A binder at this site had to cover aromatic and aliphatic side chains spread over helices and strands, while accommodating the polar and charged groups among them. The target was a SnoaL-like domain-containing protein from Peronosporaceae, possibly a single domain of it, and the binder was a 63-residue minibinder. All structures and binding effects described here were computed; none was measured.

Target sequence: MSEPNPSNLRDQEWFLRSAMSPDIVIGEQSGVDALIEQWRRYSTYFGNLNFQLKGMEEQPFGALVATASFSFTITETSLRHVFPHLLATSGAEHTGFGTEHTMLWTRLLGRRLDCRCSLRFQWDDSAGRVTQLDWKMDLLTTLLRVLGNLEDVNHLLEKALITPTNLIKDLPTKAE

Starting binder sequence: MKFKIEKVSKRLKNVFKRQFGEDVTVKAYEIEENGKTTYEVDVEDKDGNIEVFFFDNPIELIL

In the starting model, the binder's first helix lay against target W14, F15, S18 and A19, its fourth strand ran past target D11 and Q12, and its C-terminal loop reached target W39, F51, L53, F121 and W123. Each trial mutated the incumbent, the best design up to that point.

In trial 1, the variant carrying P58Y and I62L was predicted to lose much of its affinity. In the binder's terminal loop, P58 had rested on target F51 and L53, and I62 on target L53, M56, A66 and F121. The variant could not be placed reliably, so its contacts and each mutation's share of the loss were unknown.

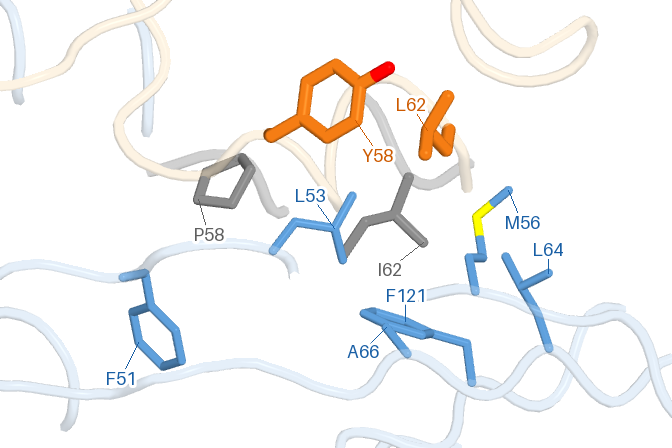
P58Y and I62L, overlaid on the earlier pose near target F51, L53, M56 and F121, with old side chains gray, new ones orange and target residues blue. Here and below, any dashes link polar atoms that lie close in one sampled model; the text goes by what most predictions agree on, which may be fewer bonds.

Trial 2 introduced V15S and Q19E into the helix, and modelled binding moved downward. Binder V15 had covered target F15, S18 and A19, and binder Q19 had leaned on target W14. No dependable pose emerged, although a hydroxyl and a carboxylate plausibly suited this largely nonpolar face poorly.

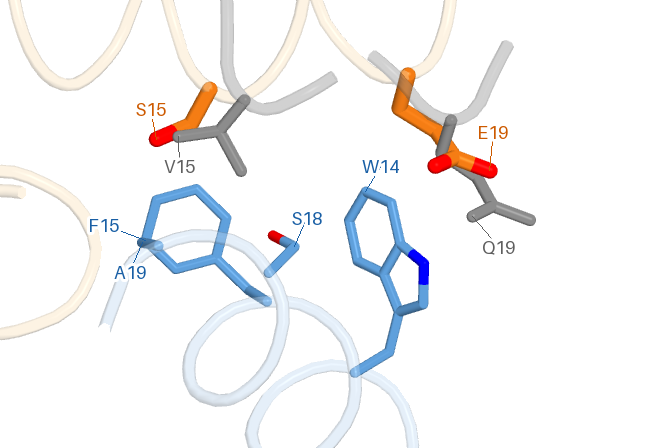
V15S and Q19E beside target W14, F15, S18 and A19.

Trial 3, combining E40R, I62V and L63K, was predicted to be a major setback. Binder E40, in the third strand, had made no stable contact, whereas binder I62 and L63 had both met hydrophobic surface, the latter at target F15, W123 and V130. Shortening one and charging the other may have undermined the loop, but the variant's placement was too uncertain to tell.

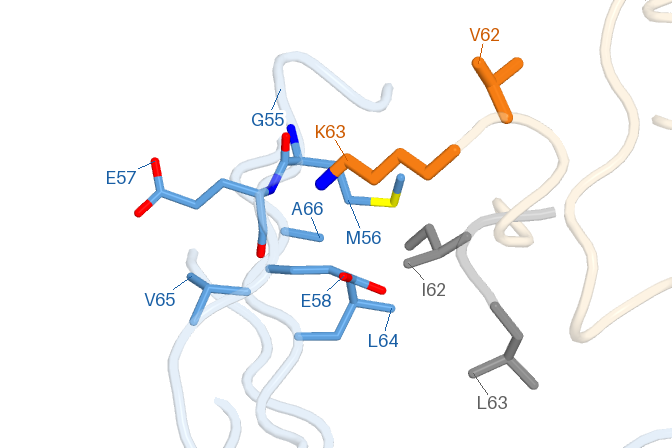
I62V and L63K, overlaid on the earlier pose near target M56, E58, L64 and A66.

Given V8L, E60I and L63I, the trial 4 variant was expected to surpass the incumbent, and all three were carried forward. Binder position 8 made no persistent contact before or after. Binder I60 lay on target F15 as the glutamate had, while I63 kept target F15 and W123 and exchanged V130 for F121. Binder D56 gained a backbone hydrogen bond to target Q12. Removing a charge beside an aromatic ring may have helped, though no mutation was isolated.

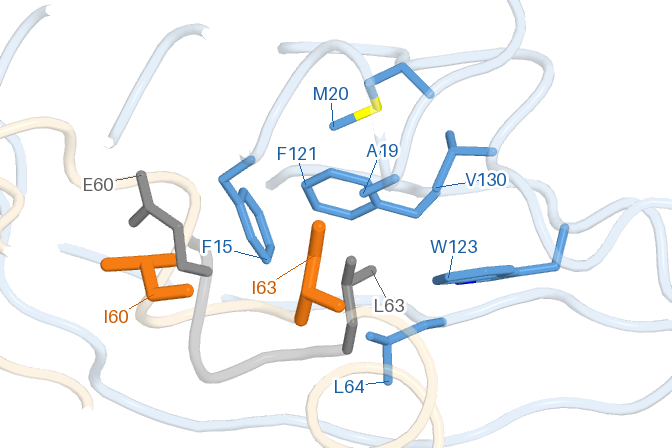
E60I and L63I among target F15, F121, W123 and V130.

With V52T, F53Y and D56F, in trial 5, the binder was predicted to grip the target worse. In the fourth strand, position 52 still only grazed target D11, and Y53 kept D11 but lost target W14. In the loop, F56 met target L9 in place of the backbone hydrogen bond to Q12, and binder I59 left target F121. A new hydrogen bond from binder T37 to target N50 apparently did not compensate.

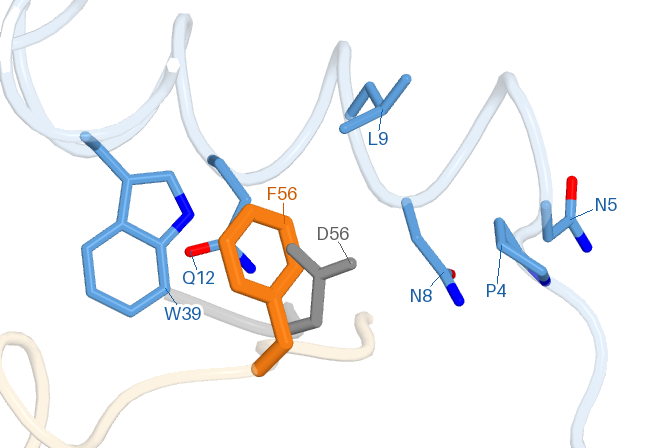
D56F near target N8, L9, Q12 and W39.

In the presence of F54R, I59F and L61I, in trial 6, computed binding appeared unaffected, and the incumbent stayed. Binder R54 preserved the backbone hydrogen bond to target D11, which needs no particular side chain. Binder F59 extended beyond target F121 to L16, L35 and L133, and I61 settled more fully on target L53. The contacts did not explain why this broader coverage brought no net benefit.

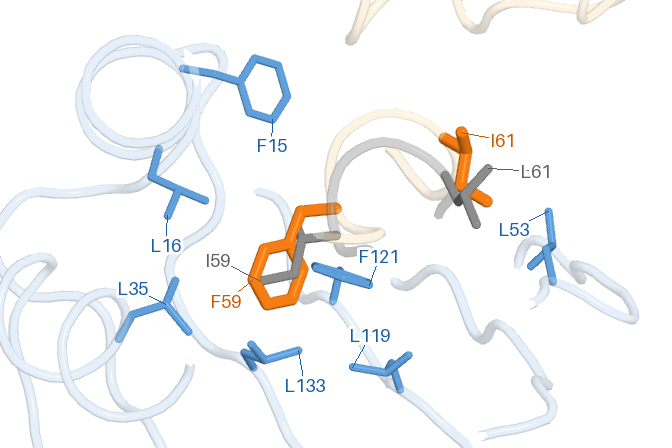
I59F and L61I near target L16, L35, L53, F121 and L133.

The N57F variant of trial 7 was predicted to gain affinity and became the incumbent. The loop asparagine had touched target W39; the phenylalanine lay against both W39 and F51 and made a backbone hydrogen bond to target Q12. An aromatic ring probably matched these aromatic neighbours better than an amide did. Nearby, binder I59 gained target F15 as I60 lost it, and binder F55 withdrew from target D11.

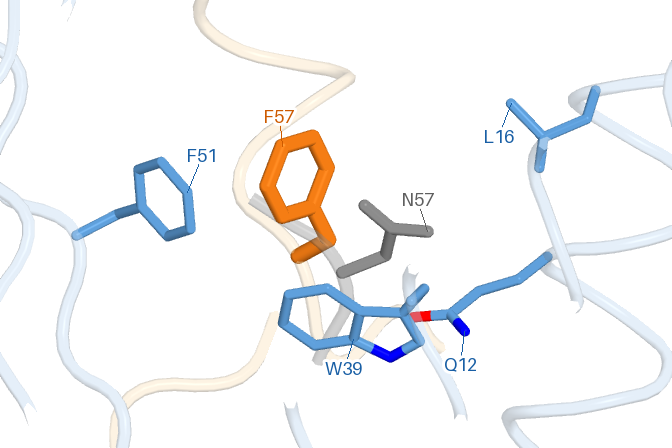
N57F with target Q12, L16, W39 and F51.

Per the model, binding after V15F, in trial 8, moved downward. The larger helix residue added target W14 to the valine's contacts, but binder F16 lost target F15, binder R11 lost its salt bridge to target E58, and binder R18 lost its hydrogen bond to the target S18 backbone. Despite gains elsewhere, the ring seemed to unseat its neighbours.

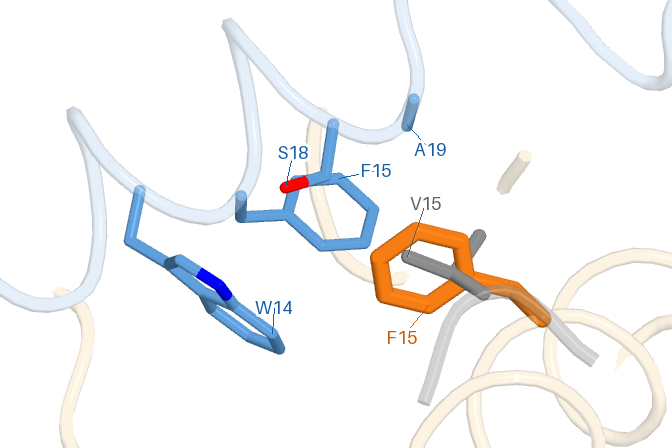
V15F against target W14, F15, S18 and A19.

Trial 9, pairing F16L with P58K, was likely a setback for binding. In the binder's helix, L16 retained target W14 but no longer reached target F15. In its loop, K58 gave up the proline's contact with target F51 and only brushed L53, while F57 lost its hydrogen bond to target Q12. Either reduction in nonpolar packing could have been responsible.

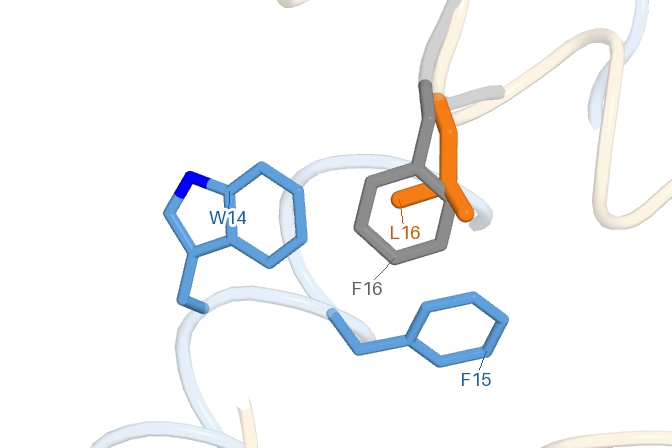
F16L beside target W14 and F15.

Given I63L, the trial 10 variant was expected to equal the incumbent, and it was not retained. The binder's last residue kept target F15 and W123 and added F121. This position apparently accepted either aliphatic isomer, which suggested that L63I had contributed little in trial 4.

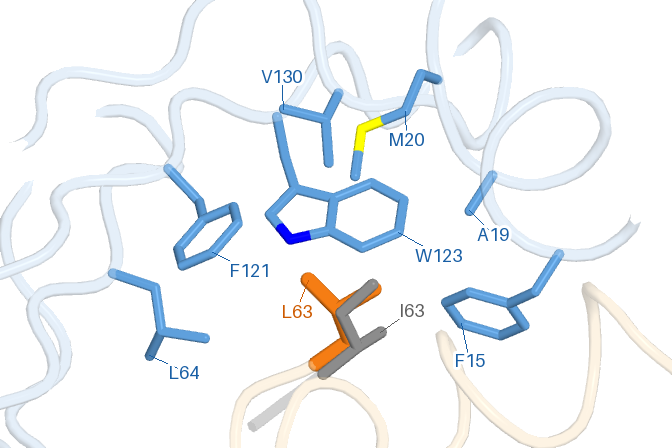
I63L near target F15, F121, W123 and V130.

With F54R and I60P, in trial 11, the binder was predicted to grip the target far better, and both were carried forward. Binder R54 maintained the backbone hydrogen bond to target D11, and P60 lay on target F15, where the isoleucine no longer had a stable contact. Binder F57 traded its hydrogen bond to target Q12 for packing against Q12 and L16, and D56 reached target W39. Binder R11 lost target E58, and I59 lost target F15. Proline may have stiffened the loop favorably, and arginine may have complemented the acidic D11. F54R had brought no net gain among the trial 6 mutations, which pointed toward the proline without isolating it.

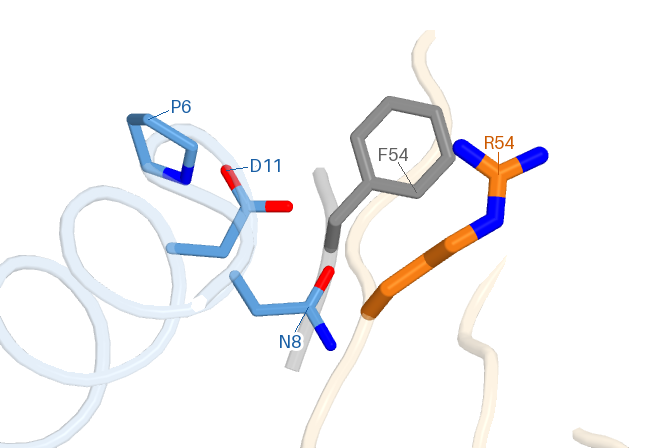
F54R near target P6, N8 and D11.

In the presence of V15F, P58G and I59L, in trial 12, modelled binding appeared diminished. The new helix phenylalanine again reached target W14, while binder L12 and F16 lost target F15 and binder R18 lost its bond to target S18, much as in trial 8. Binder G58 scarcely met target F51 and L53, and L59 preserved the contact with target F121. A crowded helix and a more flexible loop were both possible causes.

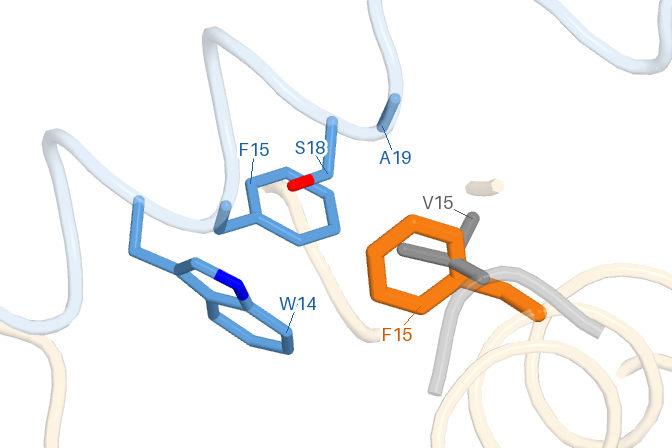
V15F with target W14, F15, S18 and A19.

The I62L variant of trial 13 was predicted to lose affinity. Binder I62 had fitted against target L53, M56, A66 and F121, whereas leucine held no lasting contact, and binder P60 replaced I59 on target F121. Because the two side chains are isomers, the site seemed to select for isoleucine's shape as well as its hydrophobicity.

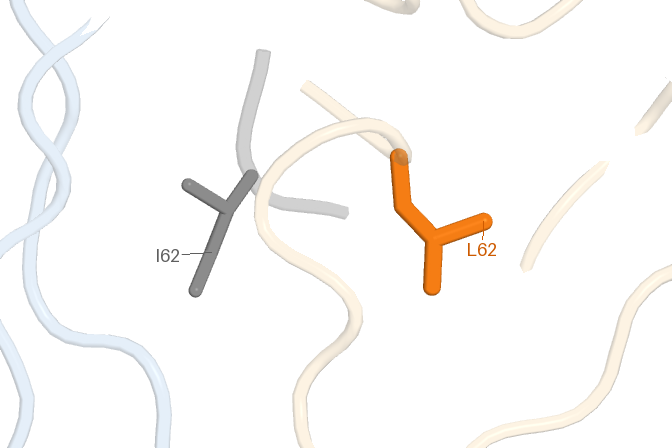
I62L, with the old binder overlaid on the new pose and no target residue near enough to draw.

After F16V, in trial 14, modelled binding moved sharply downward. Binder F16 had engaged target W14 and F15, and valine reached neither. Binder R11 also lost a salt bridge to target D125, though it gained a hydrogen bond to the target G62 backbone. Valine was probably too short to span the aromatic pair, and it also favors helices less.

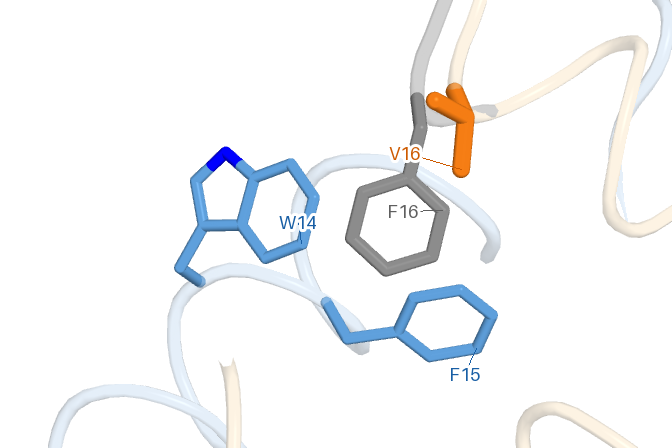
F16V opposite target W14 and F15.

L12I, in trial 15, was likely a setback for binding. Both binder side chains lay on target F15, and binder R11 even regained its salt bridge to target E58, so the contacts did not account for the result. β-branching may have been less welcome at this point in the helix.

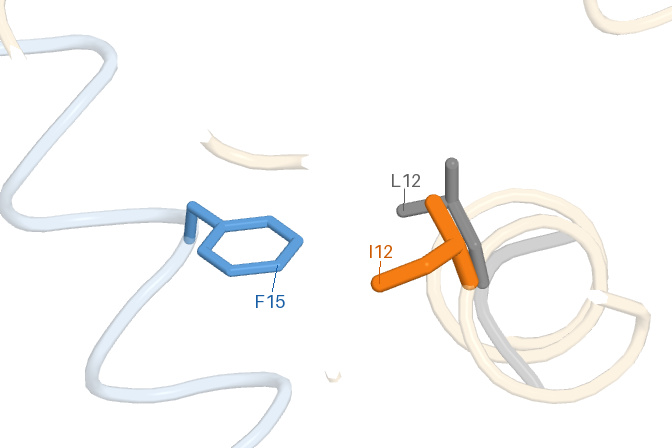
L12I beside target F15.

Given F20L, the trial 16 variant was expected to match the incumbent, which remained in place. The binder's helix lost the contact between position 20 and target W14, while its Q19 gained one with target S18. The ring at position 20 therefore seemed dispensable, unlike that at position 16.

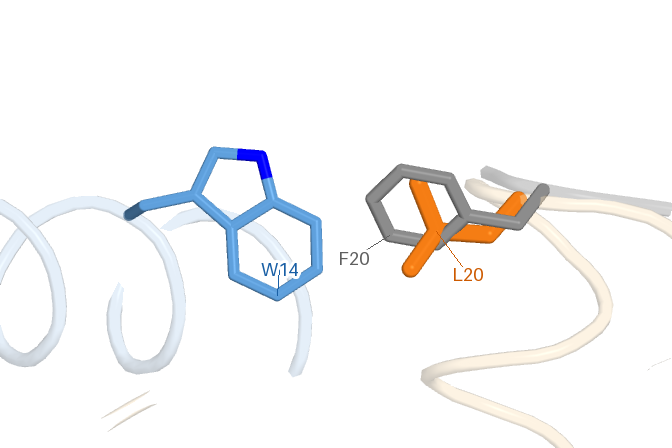
F20L near target W14.

With V15A and P60L, in trial 17, the binder was predicted to grip the target far worse. Binder V15 and P60 had both lain on target F15, one from the helix and one from the loop. The variant yielded no trustworthy pose, so a loss of helix packing could not be distinguished from a loss of loop rigidity.

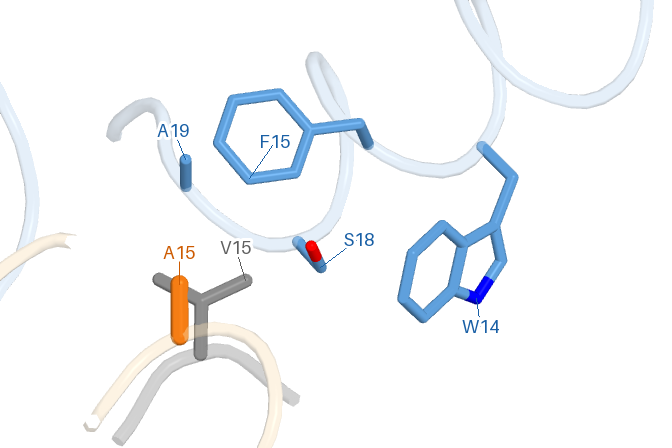
V15A near target W14, F15, S18 and A19.

In the presence of F16W and E32L, in trial 18, computed binding appeared diminished. Binder W16 still met target W14 and F15, but binder V15 lost target F15, perhaps displaced by the larger ring. In the second strand, L32 could not replace the glutamate's hydrogen bond to target Q52, and binder T37 also left Q52. Either mutation could have carried the cost.

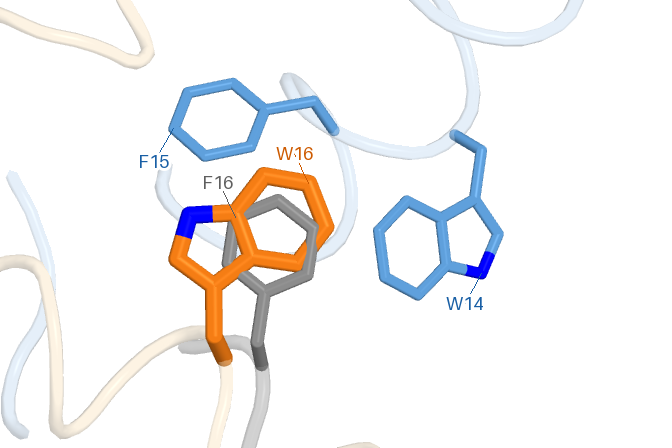
F16W against target W14 and F15.

The P58F variant of trial 19 was predicted to suffer a large loss of affinity. The ring reached beyond target F51 and L53 to A66, A68, L119 and F121, but binder I59 lost target F121 and binder I62 lost target L53 and A66. The phenylalanine appeared to take its neighbours' space while removing the proline's restraint on the loop.

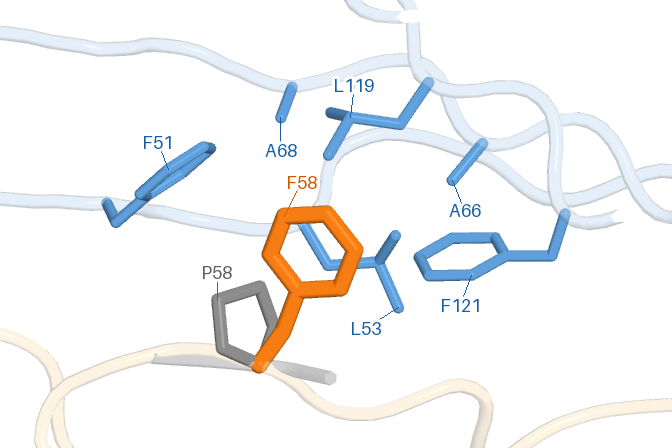
P58F among target F51, L53, A66, A68, L119 and F121.

The best design overall was that of trial 11, which differed from the start by V8L, F54R, N57F, E60P and L63I. It had a confidently modelled interface and was predicted to bind far better than the starting binder.

Final binder sequence: MKFKIEKLSKRLKNVFKRQFGEDVTVKAYEIEENGKTTYEVDVEDKDGNIEVFRFDFPIPLII

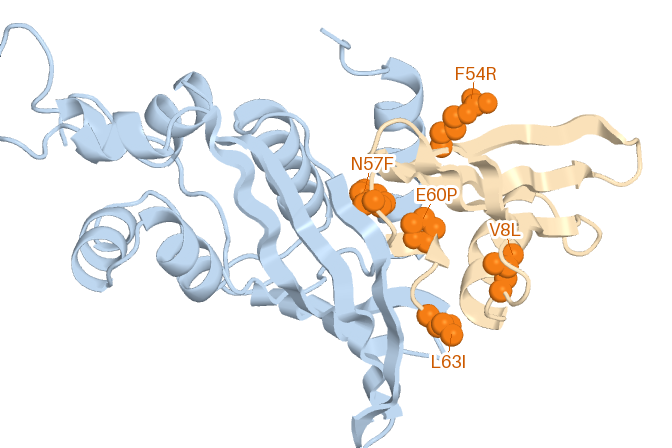
The final complex, with the target pale blue, the binder pale orange and side chains that differ from the start as orange spheres.

The predictions favored closely fitted nonpolar side chains on two neighbouring surfaces. Against target W14 and F15, the binder's helix did best with leucine at 12, a mid-sized valine at 15 and phenylalanine at 16, while position 20 tolerated leucine. In the binder's loop, the model favored an aromatic ring at 57 against target W39 and F51, a compact proline at 58 on target F51 and L53, and isoleucine at 62 against target L53, M56, A66 and F121. Proline at 60, on target F15, was favored together with arginine at 54, and position 63 accepted leucine or isoleucine. Hydrogen bonds from binder R18, E32, R54 and D56 and the salt bridge from binder R11 to target D125 bordered this core, although none was tested alone.

The predictions argued against shrinking binder F16, enlarging V15, replacing P58, or exchanging L12 or I62 for its isomer. Variants with a smaller residue at binder position 15, or with lysine at 58 or 63, also fared poorly, though always alongside other mutations. Added bulk was favored at position 57, but at 15 and 58 it came at the expense of neighbouring contacts.